Scientist: The target is shikimate kinase from Francisella tularensis subsp. tularensis. The site is a mostly helical surface with a short stretch of loop, and the binder is a nanobody.

The target sequence is MIRTKNIFLIGPVGAGKSTIGKQLAKQLKLEFIDSDDVIEKKCGVDINWIFDLEGEEGFRKREREVIAEILAEKQNIVLATGGGAILDPETRSLLSSRGKVVYLEATIEQQLERTSKDTKRPLLRVDDKRPVLEQLMAEREPLYRSIADVVVETNGATVKNIVNKISTFLVEETIL

The starting nanobody is EVQLVESGGGLVQAGGSLRLSCVASGITISNDVLAWYRQPPGNERDWVATIGPRRIEYADSVKGRFTVSRDNAKNTLYLQMNSLEPEDTATYYCWDADKRIWGQGTLVTVSS

Predicted complex (target, then binder):
């Protein structure tokens, strides 16, 4: 049994990281944290404003700093990360060394369906989201795979089913 | 001049083997997350394999048949493809996920 029970959720937009993370944290009696929420709270503005004022580079710097702070100050958490958090190699190193990484897989169709009315994600503020989602997945898939301890498909599965699959994996790896 | 150049593609019979190379110039790839992708004719680009600092991962369709490796001295990524099947026919691309650079691709054709 590991002394520290940190579970990190990575994956594309529309994979259900926050929804699944909240239920997982409730089931495991861990604190749930969403790094995007922490970034917005610390900055006092939403992520779109940060992108508009500072660009992607500025947002990634804040994202890196916030995740590092969370992991320095908190233990026994379920952390949902933004889809691009894994772009930073230091963040990948921290997530992989400080806990177990769960890659929540979502098809392009799931991503499209779950983002069709969402205007809060700066890279998806376009008329046709499919080419953007396809490009992001092609670029990021290797990064997700490079640190994932388990990959869980979310297509056709309920939140409860996904949470149970994650919990079963964690028991089998003697984490819980 | 930063680029990734694939080579080693060609025509091979089913059951055969090929070794693809991806040579990097203008950058060092030794600690990067690198990947192989393939695009079958008329289809979308599919992930094949990833090699990172800590782990190597394969798509289920190639696991046990393909091996990815890196030679830091030659600044080169390799894909050894064994037991090739007609379904492996595709243009193969290397990708440096840290530096966000695609190669131009090398065509692999597997005939019956």
């Amino acid at each position: 049994m590991i002394r520290t029970k940190n579970i990190f959720l990575i994956g594309p937009v529309g994979a259900g990281k926050s929804t699944i993370g909240k239920q997982l944290a409730k089931q495991l009696k861990l604190e749930f944290i969403d790094s995007d929420d922490v970034i917005e709270k610390k900055c006092g503005v939403d992520i779109n404003w940060i992108f508009d004022l500072e660009g992607e580079e500025g947002f990634r710097k804040r994202e890196r700093e916030v995740i590092a702070e969370i992991l320095a100050e908190k233990q026994n958490i379920v952390l949902a990360t933004g889809g691009g958090a894994i772009l930073d190699p230091e963040t990948r190193s921290l997530l992989s060394s400080r806990g177990k990484v769960v890659y929540l897989e979502a098809t392009i169709e799931q991503q499209l369906e779950r983002t069709s009315k969402d205007t809060k994600r700066p890279l998806l503020r376009v008329d046709d989201k499919r080419p953007v989602l396809e490009q992001l997945m092609a670029e990021r898939e290797p990064l997700y795979r490079s640190i994932a301890d388990v990959v869980v498909e979310t297509n056709g599965a309920t939140v409860k089913n996904i949470v149970n699959k994650i919990s079963t994996f964690l028991v089998e790896e003697t984490i819980l | 001049e930063v680029q990734l150049v694939e080579s080693g593609g060609g025509l091979v019979q089913a059951g055969g083997s090929l070794r693809l190379s991806c040579v990097a110039s203008g950058i060092t790839i030794s600690n990067d997350v690198l990947a192989w992708y393939r695009q079958p004719p008329g289809n979308e680009r599919d992930w094949v394999a990833t090699i990172g600092p800590r782990r190597i991962e394969y798509a289920d369709s190639v696991k046990g048949r393909f091996t990815v490796s890196r030679d830091n001295a030659k600044n080169t990524l390799y894909l050894q493809m064994n037991s090739l099947e007609p379904e492996d026919t595709a243009t193969y691309y290397c990708w440096d996920a840290d530096k966000r650079i695609w190669g131009q691709g090398t065509l692999v054709t597997v005939s019956s």

Colleague: Residues are numbered sequentially along each chain, without an antibody numbering scheme. Every structure and every effect of a substitution here is computed, not measured. Each step is compared with the parent, the best design so far.

Scientist: The first step pairs R55F with D98E. The binder's R55, in CDR2, rests on the target's S146, hydrogen-bonds to the A148 backbone and forms a salt bridge with D149. Its D98, in CDR3, pairs with target R92. Should I prioritize this variant?

Colleague: No, predicted binding falls sharply, and no reliable pose emerges. Phenylalanine cannot make arginine's polar contacts, and glutamate reaches farther than aspartate, so either could be responsible.

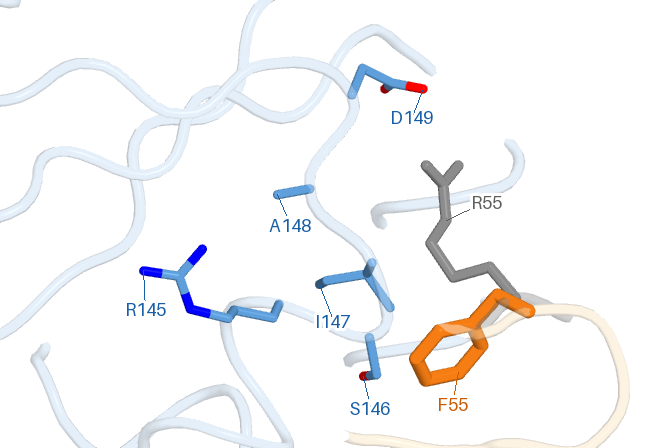
R55F beside target residues R145 to D149, with the old side chain gray, the new one orange and the target's residues blue. Here and below, any dashes link polar atoms that lie close in one sampled model; only those that persist from model to model count as bonds in the text.

Scientist: Take R55L with A97S, where CDR3's A97 lies against target L143. Does that strengthen binding?

Colleague: No, predicted binding stays about the same, and the parent is kept. The nanobody sits differently, though: L55 meets target R92 and S93, while S97 hydrogen-bonds to E90 and touches L94. This says little about tolerance for either substitution in the original pose.

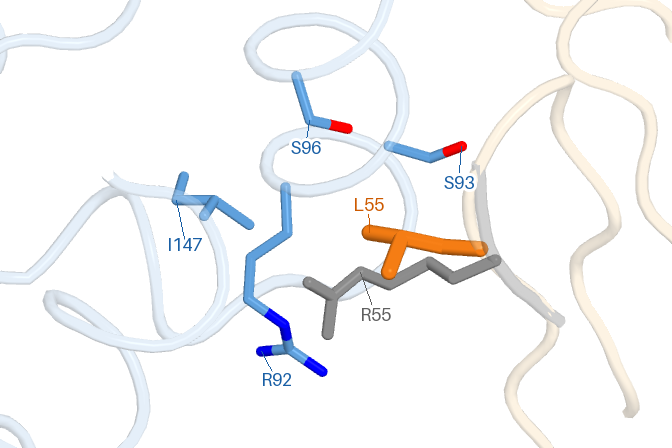
R55L near target R92, S93, S96 and I147, with the old binder laid onto the new pose.

Scientist: D98Q alone changes the partner of target R92. How does it compare with the parent?

Colleague: It is predicted to bind far more weakly, with no dependable placement. Glutamine is longer and neutral, so losing the salt bridge is a likely cause.

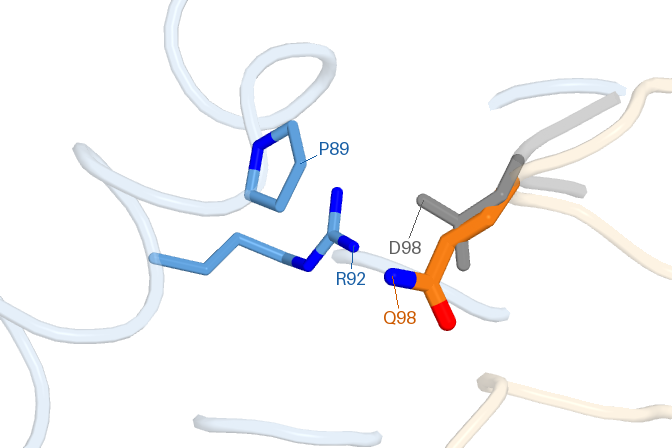
D98Q with target P89 and R92.

Scientist: The binder's V33, in CDR1, contacts target P142, L143 and S146, and its E57, in CDR2, leans on R145. Could V33L with E57N weaken the interaction?

Colleague: Yes, the predicted loss is large, and the pose becomes uncertain. Leucine may crowd a spot that fits valine, but its effect cannot be separated from the asparagine's.

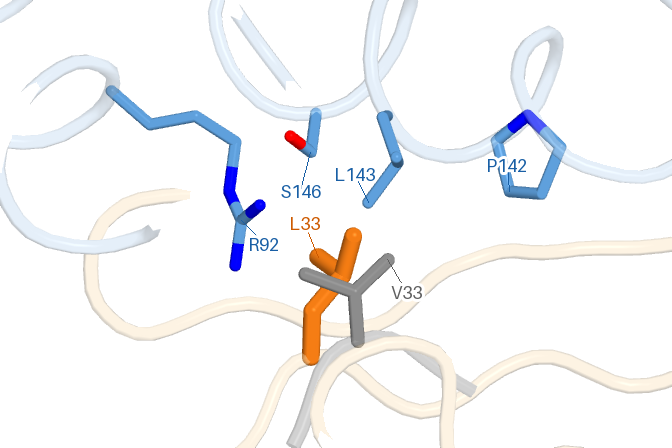
V33L with target R92, P142, L143 and S146.

Scientist: K99, in CDR3, has no consistent contact with the target. What does K99A do?

Colleague: It enhances predicted binding, and the variant becomes the parent. A99 makes no lasting contact either, so the contacts don't explain the gain. Removing a positive charge beside the binder's D98 might help indirectly.

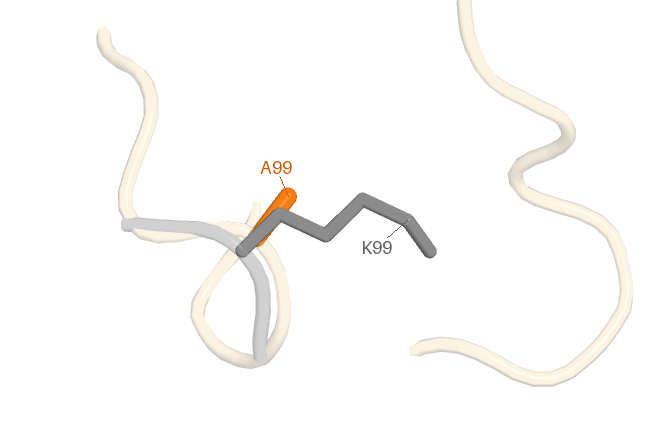
K99A, with no target residue close enough to be drawn.

Scientist: D32, in CDR1, also lacks a regular partner on the target. Is D32N up, down or flat?

Colleague: Flat, as predicted binding goes, so the parent stays. N32 likewise holds no contact, which suggests that this charge matters little.

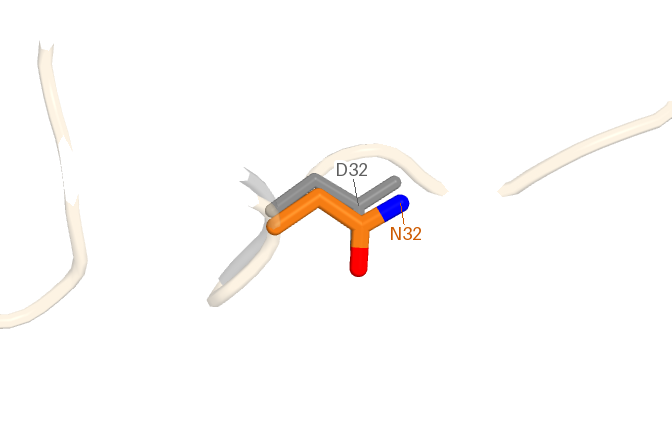
D32N, with no target residue near enough to be shown.

Scientist: D98S puts a small hydroxyl side chain where aspartate pairs with target R92. Is it one to prioritize?

Colleague: No, expected binding drops steeply, and no convincing complex forms. A short polar group apparently cannot stand in for the carboxylate.

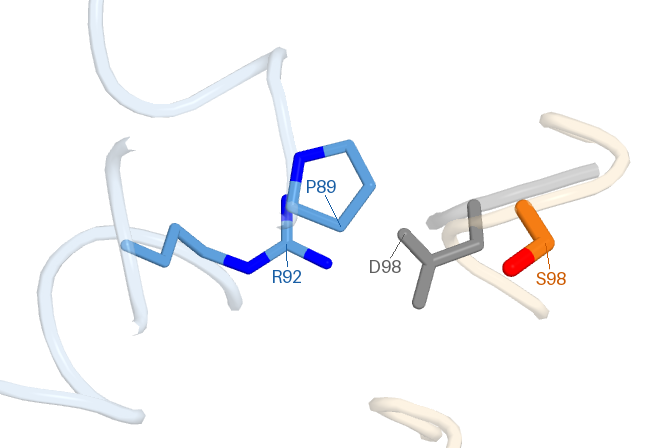
D98S with target P89 and R92.

Scientist: In this parent, R55 touches target I147 as well as S146, A148 and D149. Does R55E strengthen binding?

Colleague: No, modelled binding gets much weaker. E55 only grazes S146, the binder's R54 loses its hydrogen bond to target S96, and E57 comes off R145. A negative charge facing D149 probably turns attraction into repulsion and loosens CDR2.

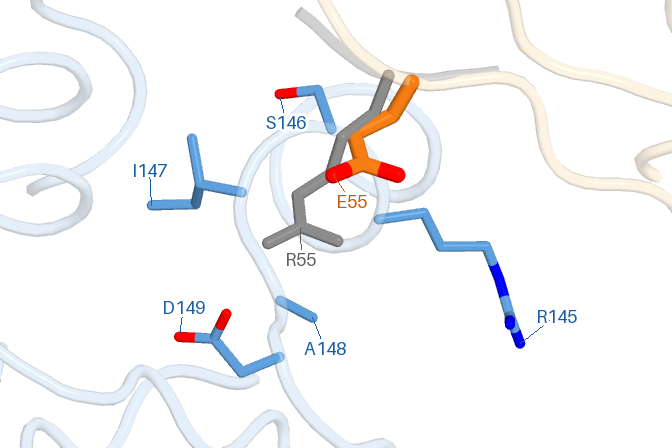
R55E with target residues R145 to D149.

Scientist: R55G with D98E alters the salt-bridge partners of both target D149 and R92. How does that variant bind?

Colleague: Far more weakly than the parent, by prediction, and without a trustworthy pose. Glycine removes the side chain that reaches D149. D98E again has company, so its own effect remains unknown.

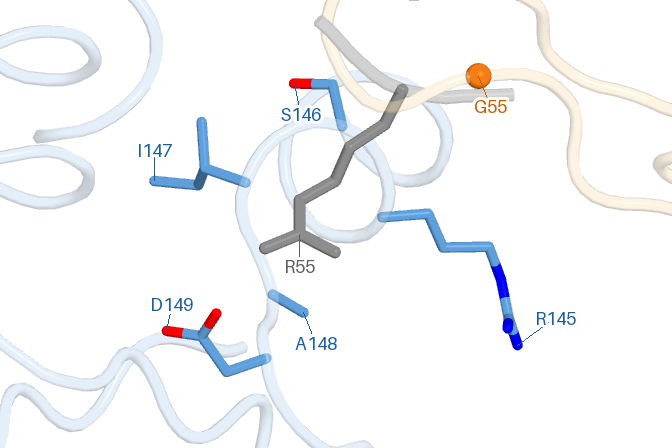
R55G with target residues R145 to D149.

Scientist: Could D98I, a hydrophobic replacement for the aspartate facing target R92, weaken the interaction?

Colleague: Yes, it likely weakens it greatly, and the binder finds no settled position. Glutamine, serine and isoleucine differ in size and polarity but all lack the negative charge, which points to the salt bridge.

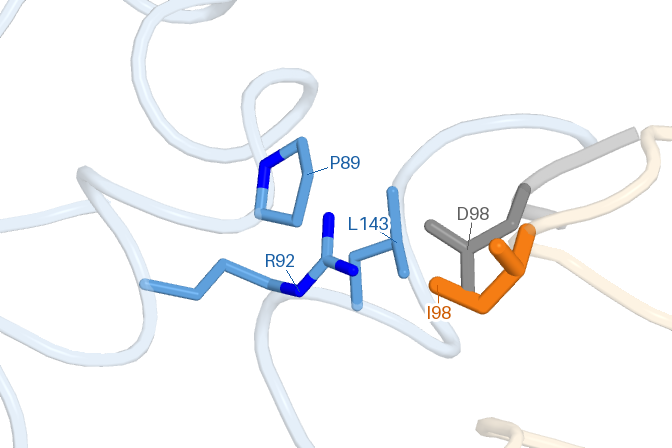
D98I with target P89, R92 and L143.

Scientist: S30, in CDR1, has no stable target contact, while E57 rests on target R145. What does S30D with E57S do?

Colleague: It improves predicted binding, and both substitutions join the parent. D30 gains no steady contact and S57 only brushes R145, so the contacts offer no explanation, and neither can take the credit. A glutamate at 57 does appear dispensable.

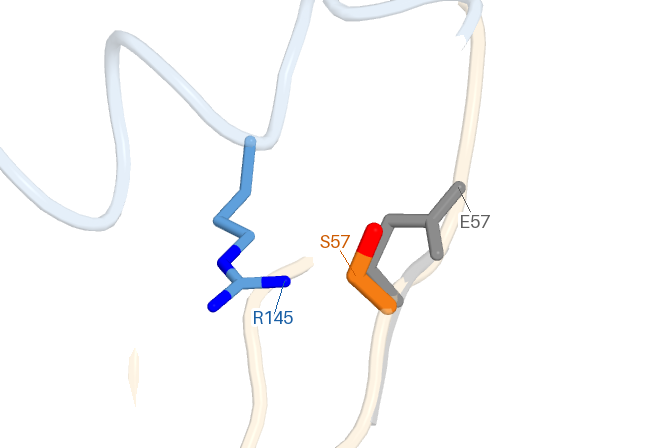
E57S with target R145.

Scientist: In the binder, CDR1's A35 sits against target P142, and A97 against L143. Is A35T with A97G up, down or flat?

Colleague: Down, by a wide predicted margin, with no clear pose. Threonine may crowd the proline, or glycine may give up a nonpolar contact and loosen CDR3. The pair doesn't tell us which.

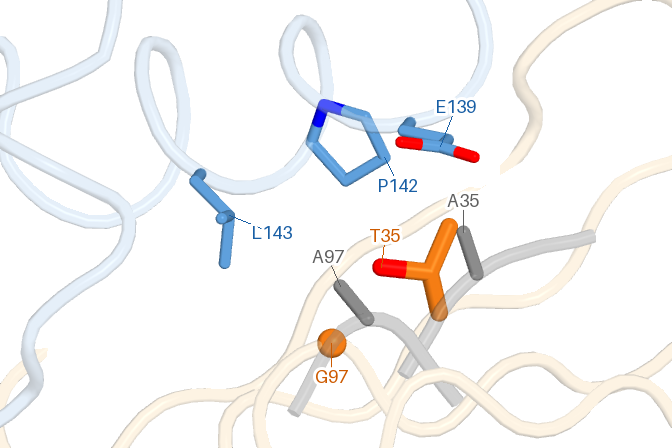
A97G and A35T with target E139, P142 and L143.

Scientist: V33N changes the valine nestled among target P142, L143 and S146. Should I put it high on my list?

Colleague: No, computed binding falls heavily, and the placement is unreliable. A polar amide probably suits this largely nonpolar patch poorly. With the leucine variant, it hints that shape matters too, though that one carried another substitution.

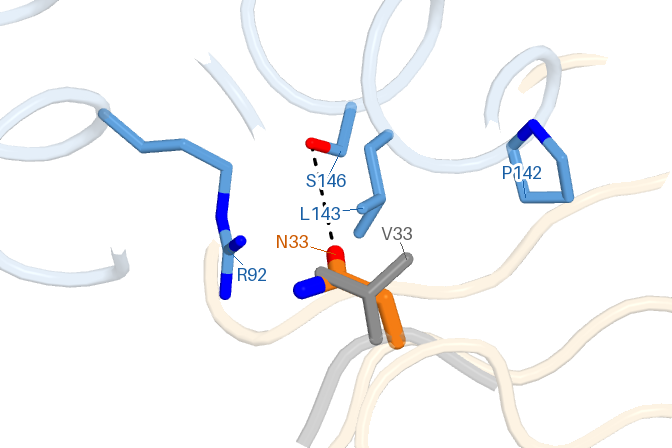
V33N with target R92, P142, L143 and S146.

Scientist: W95, in CDR3, hydrogen-bonds to the backbone of target E139 and lies against E139 and P142. Does W95Y strengthen binding?

Colleague: Yes, it strengthens predicted binding and is carried forward. Y95 keeps both packing contacts without the hydrogen bond, and the binder's T50 now reaches target S146. The smaller ring may let the surfaces settle closer together.

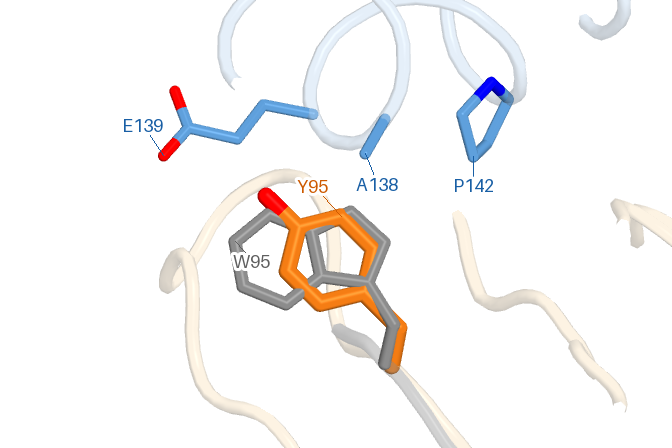
W95Y with target A138, E139 and P142.

Scientist: Y95K replaces that ring, which covers target E139 and P142, with a flexible, charged chain. How does it compare?

Colleague: It is expected to bind much more weakly. K95 still touches P142 and hydrogen-bonds to the A138 backbone, while the binder's framework Y37 leaves A138 to bond with E141. Binder R55 gains contact with I147, and S57 bonds to the R145 backbone. These additions apparently cannot make up for the aromatic packing and Y37's original hold.

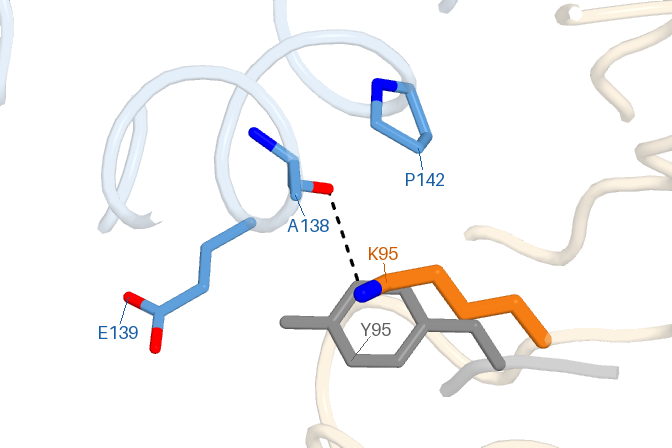
Y95K with target A138, E139 and P142.

Scientist: Could A97Y, at the alanine touching target L143, weaken the interaction?

Colleague: Yes, the prediction is far weaker, with no credible docking arrangement. There is probably too little room for a large ring there.

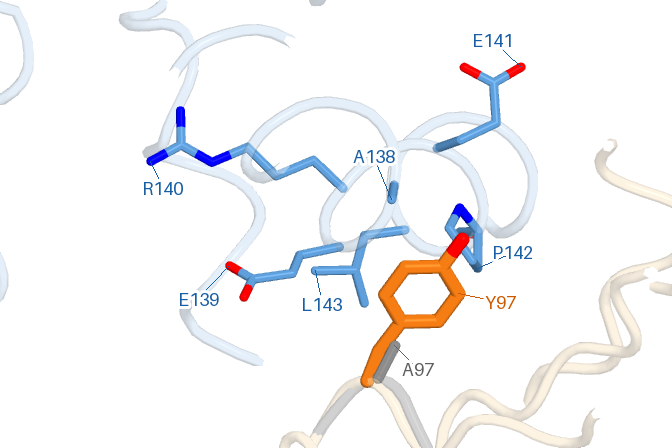
A97Y near target residues A138 to L143, with the variant laid onto the earlier design's pose.

Scientist: R55 still contacts target S146, the A148 backbone and D149. What does R55Y do?

Colleague: It badly impairs predicted binding. Y55 lies on S146 and I147, and S57 settles against R145, but the bonds to A148 and D149 are gone, as is binder R54's hydrogen bond to target S93. In this pose, packing seems a poor substitute for arginine's polar contacts.

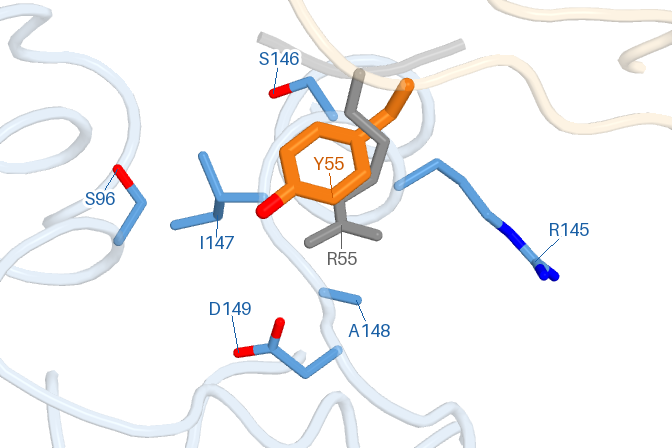
R55Y with target S96 and residues R145 to D149.

Scientist: T50, in CDR2, touches target P142 and S146. Is T50I up, down or flat?

Colleague: Flat in the prediction, so threonine stays. I50 keeps P142 and trades S146 for R145, while the binder's A97 picks up P142. Either branched side chain seems to fit.

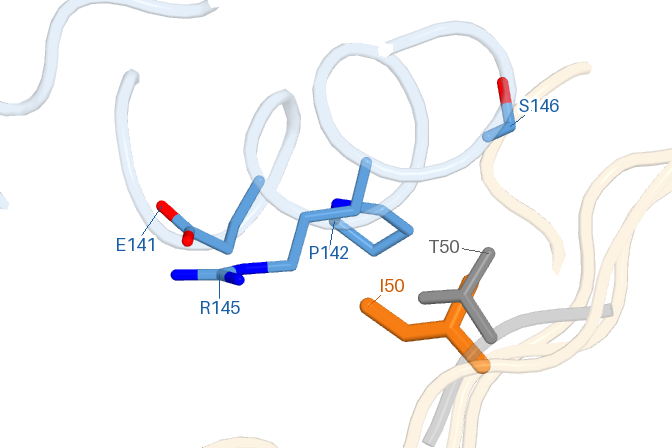
T50I with target E141, P142, R145 and S146.

Scientist: Which design comes out best overall?

Colleague: The one carrying S30D, E57S, W95Y and K99A. It is predicted to bind far better than the start, with a confidently modelled interface.

Its sequence is EVQLVESGGGLVQAGGSLRLSCVASGITIDNDVLAWYRQPPGNERDWVATIGPRRISYADSVKGRFTVSRDNAKNTLYLQMNSLEPEDTATYYCYDADARIWGQGTLVTVSS

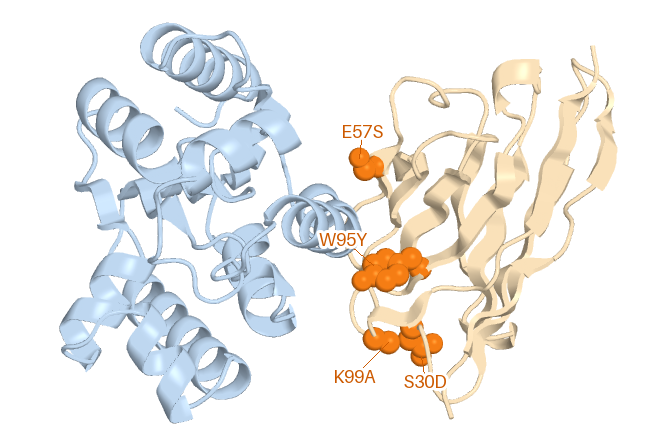
The whole final complex, with the target pale blue, the binder pale orange and the side chains that differ from the start as orange spheres.

Scientist: What does this target want from a binder?

Colleague: The predictions favor close packing around the target's P142 and L143, flanked by salt bridges. On the binder, that means a compact nonpolar V33, small residues like A35 and A97, and an aromatic at 95, with tyrosine preferred to tryptophan. Position 50 takes threonine or isoleucine. The salt bridges call for aspartate at 98, facing target R92, and arginine at 55, facing D149 and the A148 backbone.

The binder's Y37 holds target A138 and P142, W47 lies on E141 and R145, and R54 bonds to S93 and S96, though none of these is varied. Away from the main contacts, the predictions favor alanine at 99 and the pairing of D30 with S57. They argue against a neutral residue at 98, asparagine at 33, bulk at 97, lysine at 95, and giving up arginine at 55 while keeping this pose.